# Recognizing the helices and loop of an Arc family protein

The surface covered by this binder belongs to an Arc family DNA-binding protein from Stenotrophomonas maltophilia. It consists of two helical stretches and the loop between them, with nonpolar side chains set among polar and charged ones. A 94-residue minibinder meets it with helices 1 and 3.

Target sequence: MARTDPQVNIRIPSALKERLEDVAGESGRSLTAEIVHRLELSFESPNPAPGSLGLRADLAARREINQSTVEMLMRSVNRLDVILREGGSGPYPGKNAGKSAQQALQDAQEALEVFRGQVEAANLILSEIAIAEATGAELEIEDVRQYAKDRGLI

Starting binder sequence: SDLRDRAKEIFDRIQEFAQEVEEADDEDDEELSQLYQQLQNLDDRVKQLRRRVEDSSDGSDSDSSVQSIRQLIRYIGIILDFPFDEIEEILEDR

A model of the two together, with the target as the first chain:
């Protein structure tokens, strides 16, 4: 629900709103996020996605989420480095839950390495798809899709 | 396994939720309250998942299967700390 996204004003029956609120609560999503999620699903055909086009879209979407996570973790690492080097105090993820700054830094660095690996892996597969398309080389799309799915890249 | 699928589902939702919190209007008190309630619900789901993993562990765990689920739970906890701190900071500035 970005501030730059367009807004659409609609009225929905109260019973439907309540059902959406219930499902959103169970899913851990806001009401708006649940509605957007279901609208996105309604445009996904039961037909399989086109060959490499669908796989590329799925890879890119998960990659962007992983990249956002990487950037979030990098900001935390940078803050924690300053705190630990200068002996300061300040906010960092997990402080209110009792994590020490050293523990939070170690956690963030470990997670950062994993998610950077996932972004890199997605980029490599996307590059292989682009090269195959540009050269006319045969690419076994369903094998690549399964490989990506097994590694959480889609 | 069912636990692995559930852990993956919760993990994916939490990554998406962290983005939603980052994009939220920090002057919309009702949106922030709803997001905070959803954050608490997600935190409860993580606690339930952790208990289920511990209850189903019998000490003969395979390194690849159980360790993968434990790693997902660990990353879930790390990622959840971000929206908790962000929402609480916004609410304190009010």

All structures and changes in binding described here are computed, and none has been checked by experiment.

At the start, helix 1 of the binder places F11 against target F115, pairs D12 with target R62 and hydrogen-bonds through Q15. Helix 3 rests on the target around M72 and A111 and reaches the loop at P93. Each mutant is made from, and compared with, the best design so far, called the current lead.

## The target loop and the face of helix 1

The mutant E23I+D81A+F82L comes out far behind in the prediction. Binder E23 has no lasting contact, but D81 lies against target P93 and G94 and forms a salt bridge with K99, while binder F82 nestles among target M72, L73, S76 and P93. The mutant cannot be placed reliably on the target. Trimming the helix 3 side chains is a plausible cause, though no mutation is isolated.

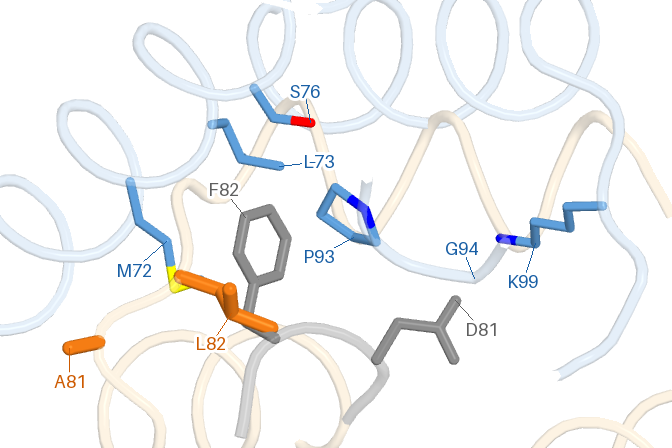
F82L and D81A are overlaid on the earlier pose near target M72, P93 and K99, with old side chains gray, new ones orange and target residues blue. These views use one predicted model apiece and draw its polar contacts as dashes; the discussion ignores those that don't recur across predictions.

E16F is disfavored by the calculation. The helix 1 glutamate leans on target I65, whereas the phenylalanine finds no steady partner. The binder shifts, gaining contacts with target K95 and N96 and losing some with P93 and G94. A nearby nonpolar residue evidently does not guarantee a seat for an aromatic ring.

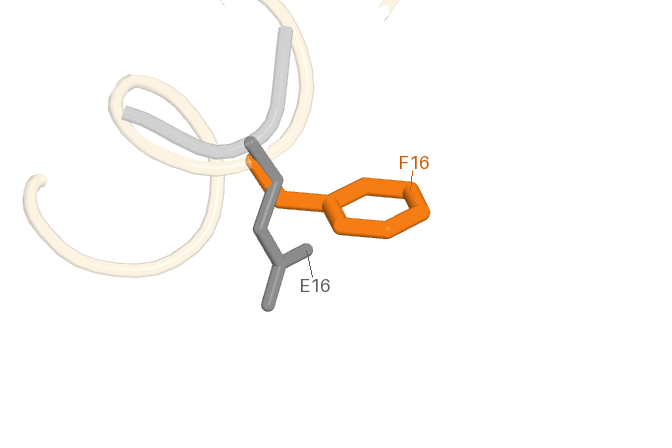
E16F is shown with the old binder laid onto the new pose and no target residue close enough to draw.

With A18V+Q19D, the modelled interface deteriorates. Locally, both helix 1 mutations add contact: V18 rests on target M72, which alanine only grazes, and D19 hydrogen-bonds to target S68, where glutamine brushes I65 and S68. The pose also shifts, but the contacts do not explain the loss.

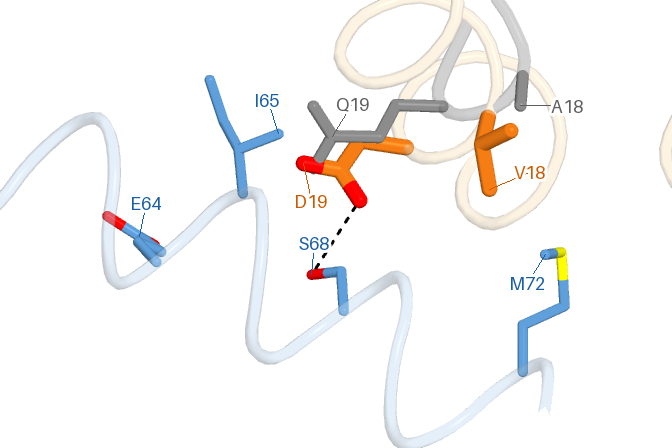
Q19D and A18V appear beside target E64, I65, S68 and M72.

E23R comes out ahead in the prediction and becomes the current lead. Neither side chain at this helix 1 position holds a steady contact with the target, although binder Y75 gains a hydrogen bond to target E110 elsewhere. Reversing a charge on a very acidic binder may act at long range, but no direct contact accounts for the gain.

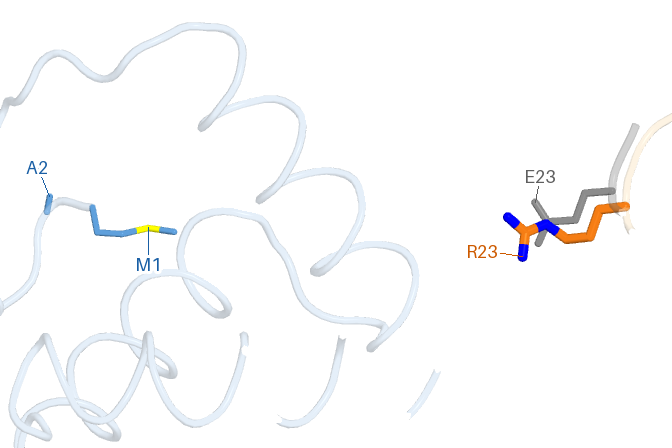
E23R is drawn with target M1 and A2.

## Around target R62, S76 and D107

E16R+F82N leaves the prediction about level and is not kept. Binder E16, which in the current lead touches target I65 and pairs with R62, becomes a positive charge close to that arginine. On helix 3, N82 gives up the ring's contacts with target L73 and P93, keeps M72 and hydrogen-bonds to S76. Binder E86 also gains a salt bridge to target R75. Gains and losses may be cancelling.

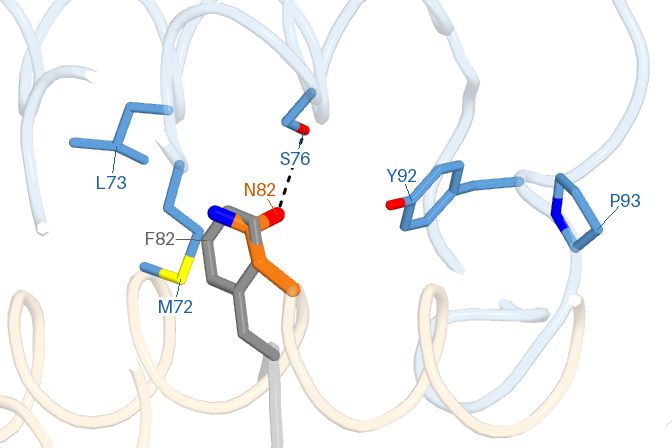
F82N sits among target M72, L73, S76, Y92 and P93.

I78T is expected to hurt. The helix 3 isoleucine lies against target D107 and A111, while the smaller, more polar threonine meets A108 instead. Binder D81 loses its salt bridge to target K99, and binder Y75 its hydrogen bond to E110, suggesting that nonpolar bulk at position 78 helps seat its neighbors.

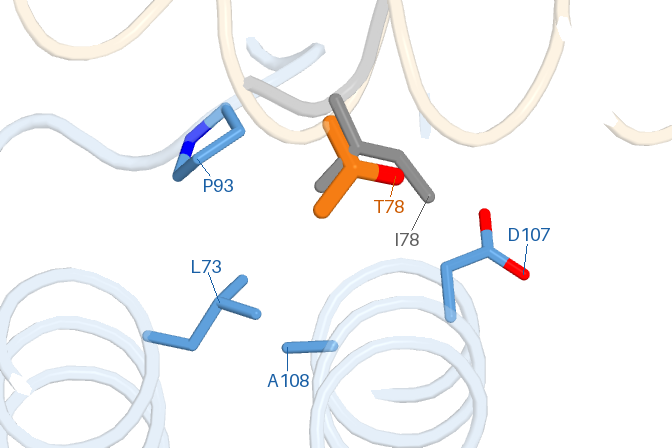
I78T is shown near target L73, P93, D107 and A108, with the old binder laid onto the new pose.

The calculation also disfavors D12P+R74K. Proline removes the salt bridge from binder position 12 to target R62 and may distort helix 1. On helix 3, R74 pairs with target D107 and E110, but lysine, lacking arginine's broad charged group, retains only E110. Either mutation could be responsible.

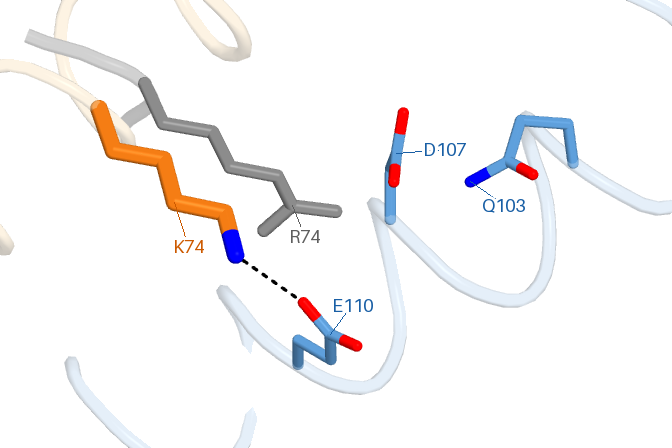
R74K faces target Q103, D107 and E110.

Q15D falls far behind in the prediction. Binder Q15 hydrogen-bonds to target R62, N66 and T69 while lying along I65, and with aspartate no dependable complex emerges. Aspartate is shorter and, when charged, cannot donate a side-chain hydrogen bond, so the site probably depends on glutamine's reach and its amide.

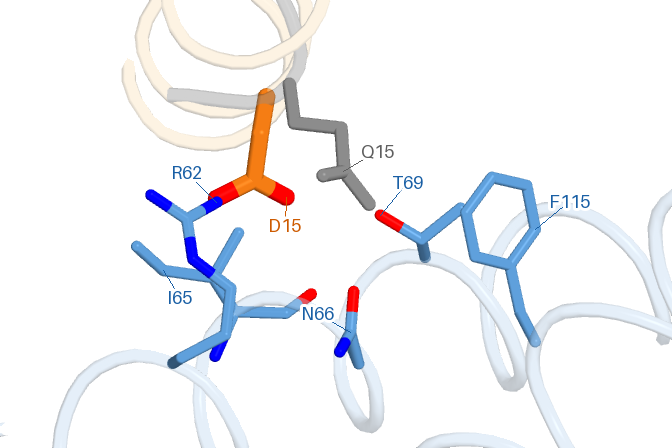
Q15D is overlaid on the earlier pose among target R62, I65, N66, T69 and F115.

The modelled interface improves with Y75E+F82N+D85V, and all three helix 3 mutations enter the current lead. E75 only skims target V114, abandoning tyrosine's contacts with E110 and A111. N82 again hydrogen-bonds to target S76, now touching P93 as well as M72. V85 gives up aspartate's hydrogen bond to the target G94 backbone but spreads from P93 onto R79, P91 and Y92. Binder E86 pairs with target R75 once more. A closer fit around the loop may outweigh the contacts lost at position 75, though the credit cannot be divided.

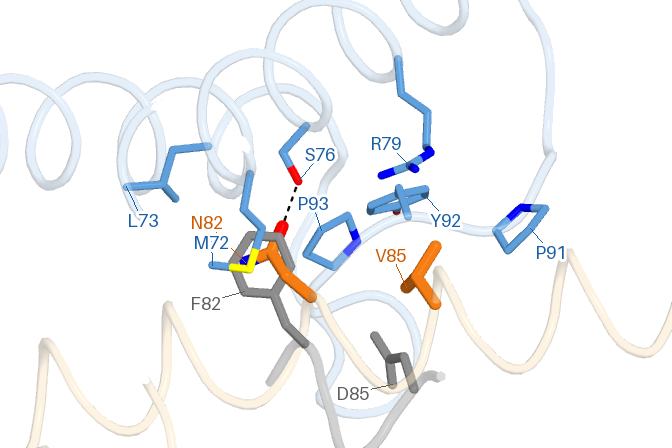
F82N and D85V are shown with target M72, S76, R79, P91, Y92 and P93.

## The periphery and the patch around target A111

D5R+D63P is strongly disfavored by the calculation. Neither binder position holds a steady contact with the target, before or after, so the contacts offer no explanation. Proline may disturb helix 3, or arginine may upset the charge balance within helix 1.

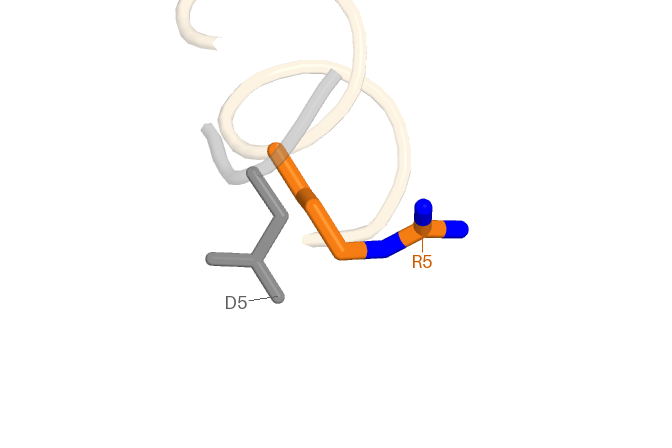
D5R is shown with no target residue near enough to draw.

R23K+E75L is expected to help, and it becomes the current lead. Binder position 23 stays positive and without a steady partner. Leucine at 75 settles against target A111, whereas glutamate merely grazes V114. Matching a nonpolar patch with a nonpolar side chain is the likelier explanation, although the mutations are not tested separately.

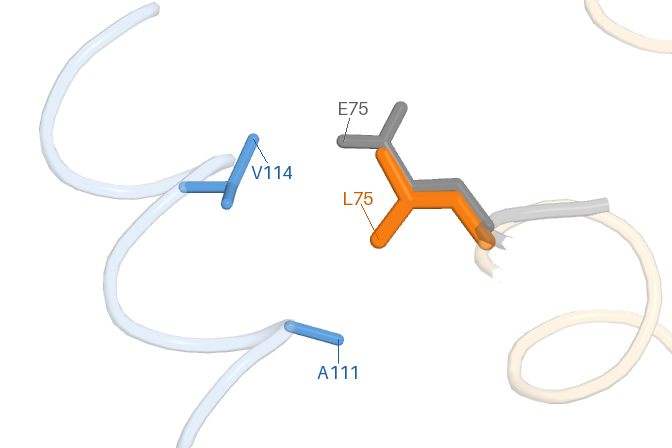
E75L lies beside target A111 and V114.

E89D makes little difference to the prediction and is not carried forward. Both acids at this helix 3 position form a salt bridge with target R79, so the shorter one appears adequate in this setting.

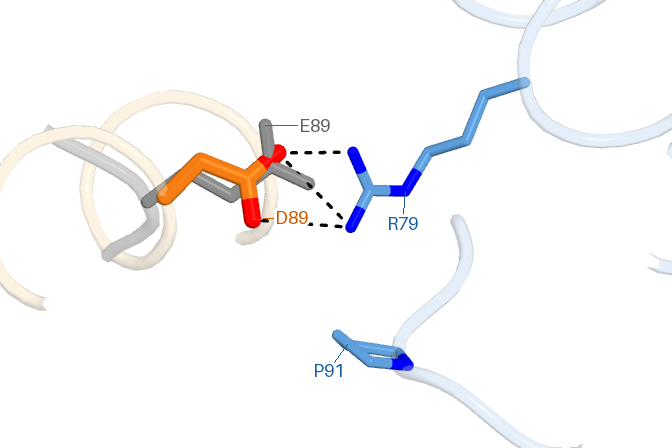
E89D is drawn with target R79 and P91.

L75F+I78L+V85A roughly ties with the current lead in the calculation and does not replace it. Binder F75 moves from target A111 to V114, F115 and Q118, and L78 moves from target D107 to A111, V114 and F115. Meanwhile, A85 no longer reaches target R79, and binder R74 loses its salt bridge to D107. The added nonpolar contact may simply offset these losses.

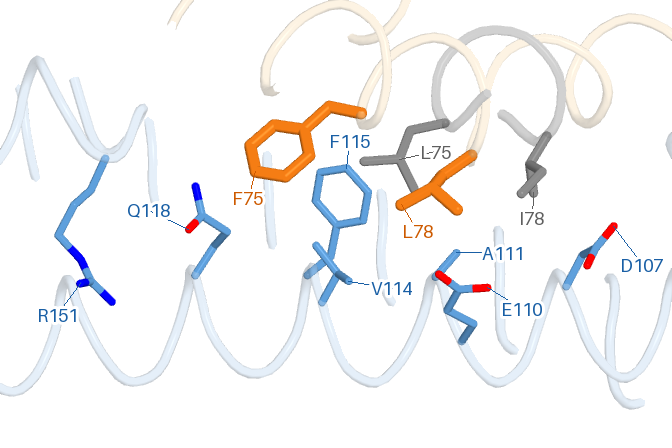
I78L and L75F appear near target D107, A111, V114, F115 and Q118.

R45E is likewise about neutral in the prediction and is set aside. The position lies on binder helix 2 and engages the target with neither charge. Salt bridges appear elsewhere, from binder E22 to target R75 and from binder D81 to target K99, without a clear computed benefit.

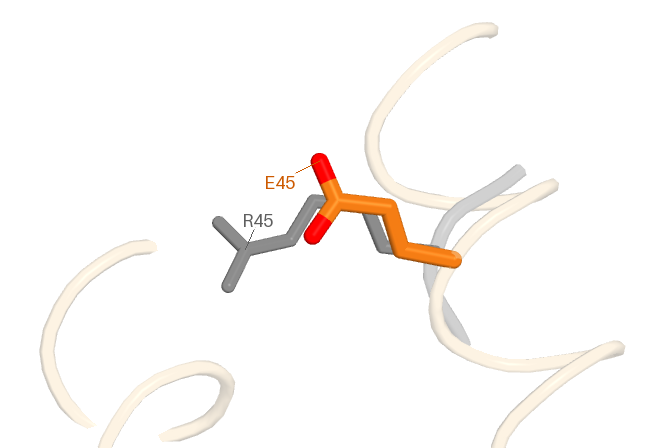
R45E is shown with no target residue in drawing range.

With D5R+R74K, the modelled interface deteriorates sharply. No reliable placement is found, so the fate of binder R74's salt bridges to target D107 and E110 cannot be read. Each mutation has already appeared in a disfavored pair, and neither is tested alone, so D5R remains a suspect even though D5 has no steady target contact.

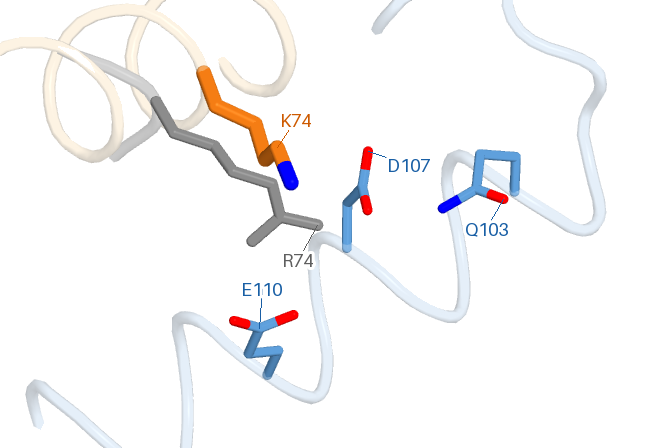
R74K is overlaid on the earlier pose beside target Q103, D107 and E110.

## Along the target helix from I65 to R79

A18P+I78L is expected to hurt badly. In the current lead, binder A18 rests on target M72 and I78 on target D107, but the mutant has no trustworthy docked arrangement. Since I78L was tolerated in another combination, suspicion falls on proline, which cannot donate the backbone hydrogen bond that helix 1 needs.

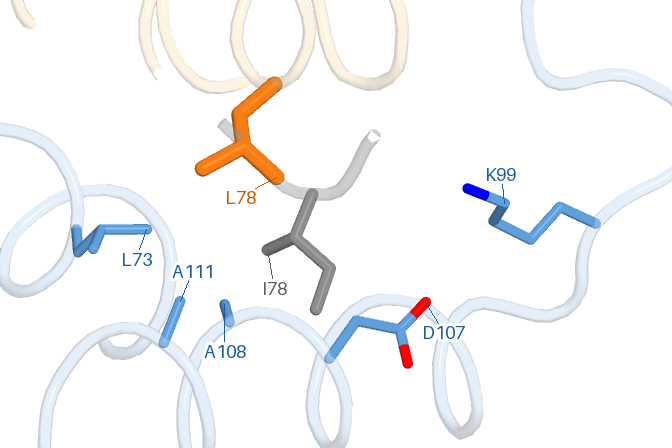
I78L is drawn with target L73, K99, D107, A108 and A111.

A18V+I79V is favored by the calculation and becomes the current lead. Binder V18 keeps target M72 and adds S68, while V79 retains isoleucine's contacts with target T69 and F115. Binder L75 now reaches F115 too, and D81 regains its salt bridge to target K99. Enlarging one side chain while trimming another may let the helices settle better. A18V was disfavored alongside Q19D in the starting design, so its value may depend on context.

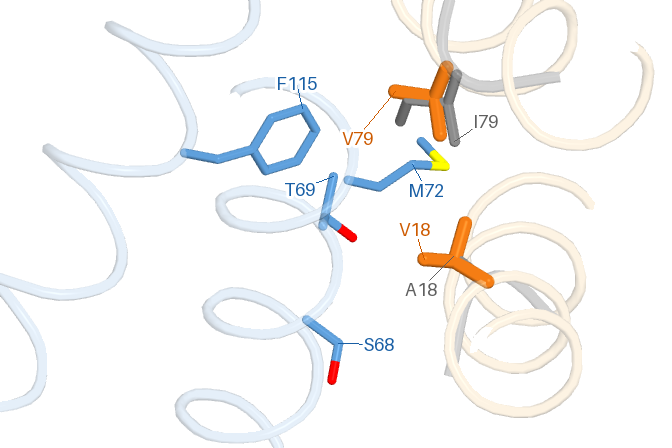
I79V and A18V are shown with target S68, T69, M72 and F115.

D5R+E16R+E89D comes out far behind in the prediction. Binder R5 finds no steady partner, R16 gains contact with target I65, and D89 only brushes target R79, losing glutamate's salt bridge. The pose shifts, parting binder L75 from target F115 and binder D81 from target P93 and G94. E16R and E89D each appeared in a neutral mutant, which points toward D5R without proving it responsible.

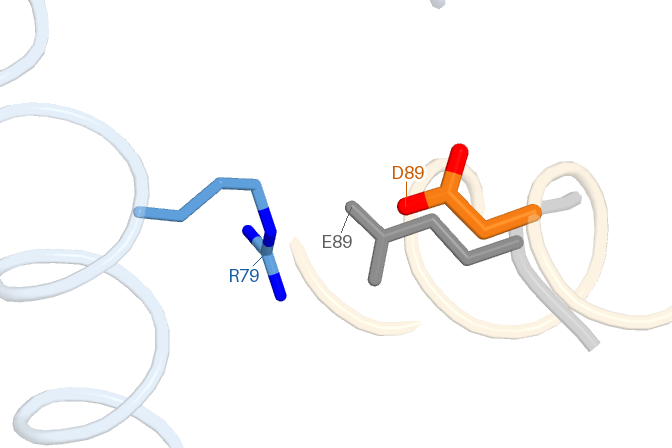
E89D appears beside target R79.

## The interface as a whole

The best design carries A18V+E23K+Y75L+I79V+F82N+D85V and comes out far ahead of the start in the prediction, with a confidently modelled interface.

Final binder sequence: SDLRDRAKEIFDRIQEFVQEVEKADDEDDEELSQLYQQLQNLDDRVKQLRRRVEDSSDGSDSDSSVQSIRQLIRLIGIVLDNPFVEIEEILEDR

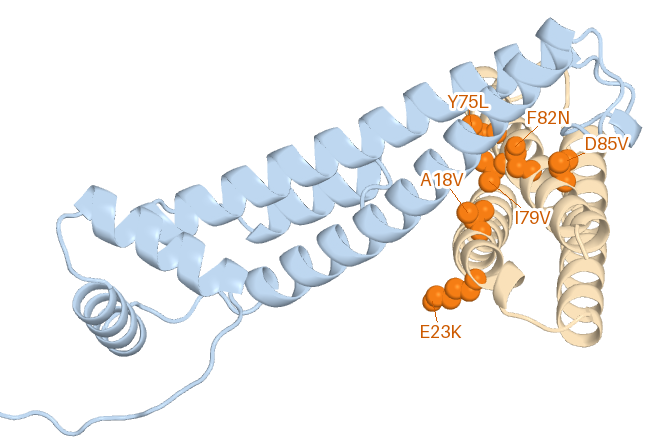
The final complex shows the target in pale blue and the binder in pale orange, with side chains that differ from the start as orange spheres.

On binder helix 1, the predictions favor glutamine at 15 for hydrogen bonding to target R62, N66 and T69. Around it, the best design has F11 against target F115, an acid at 12 for target R62 and a small nonpolar side chain at 18 for target M72. A positive residue at 23 is favored over glutamate, for reasons the contacts do not reveal.

On helix 3, the favored pattern has nonpolar side chains at 75, 78 and 79, facing target T69, D107, A111 and F115. Asparagine at 82 serves target S76, and valine at 85 covers the target loop, although their benefit is seen only in combination. Complementary charges complete the interface: binder R74 with target D107 and E110, D81 with target K99, and acids at 86 and 89 near target R75 and R79.

The calculations argue against aspartate at 15, phenylalanine at 16 and threonine at 78. On the less direct evidence of combined mutations, they also discourage new prolines in the helices, arginine at 5, lysine at 74, and trimming D81 and F82 together.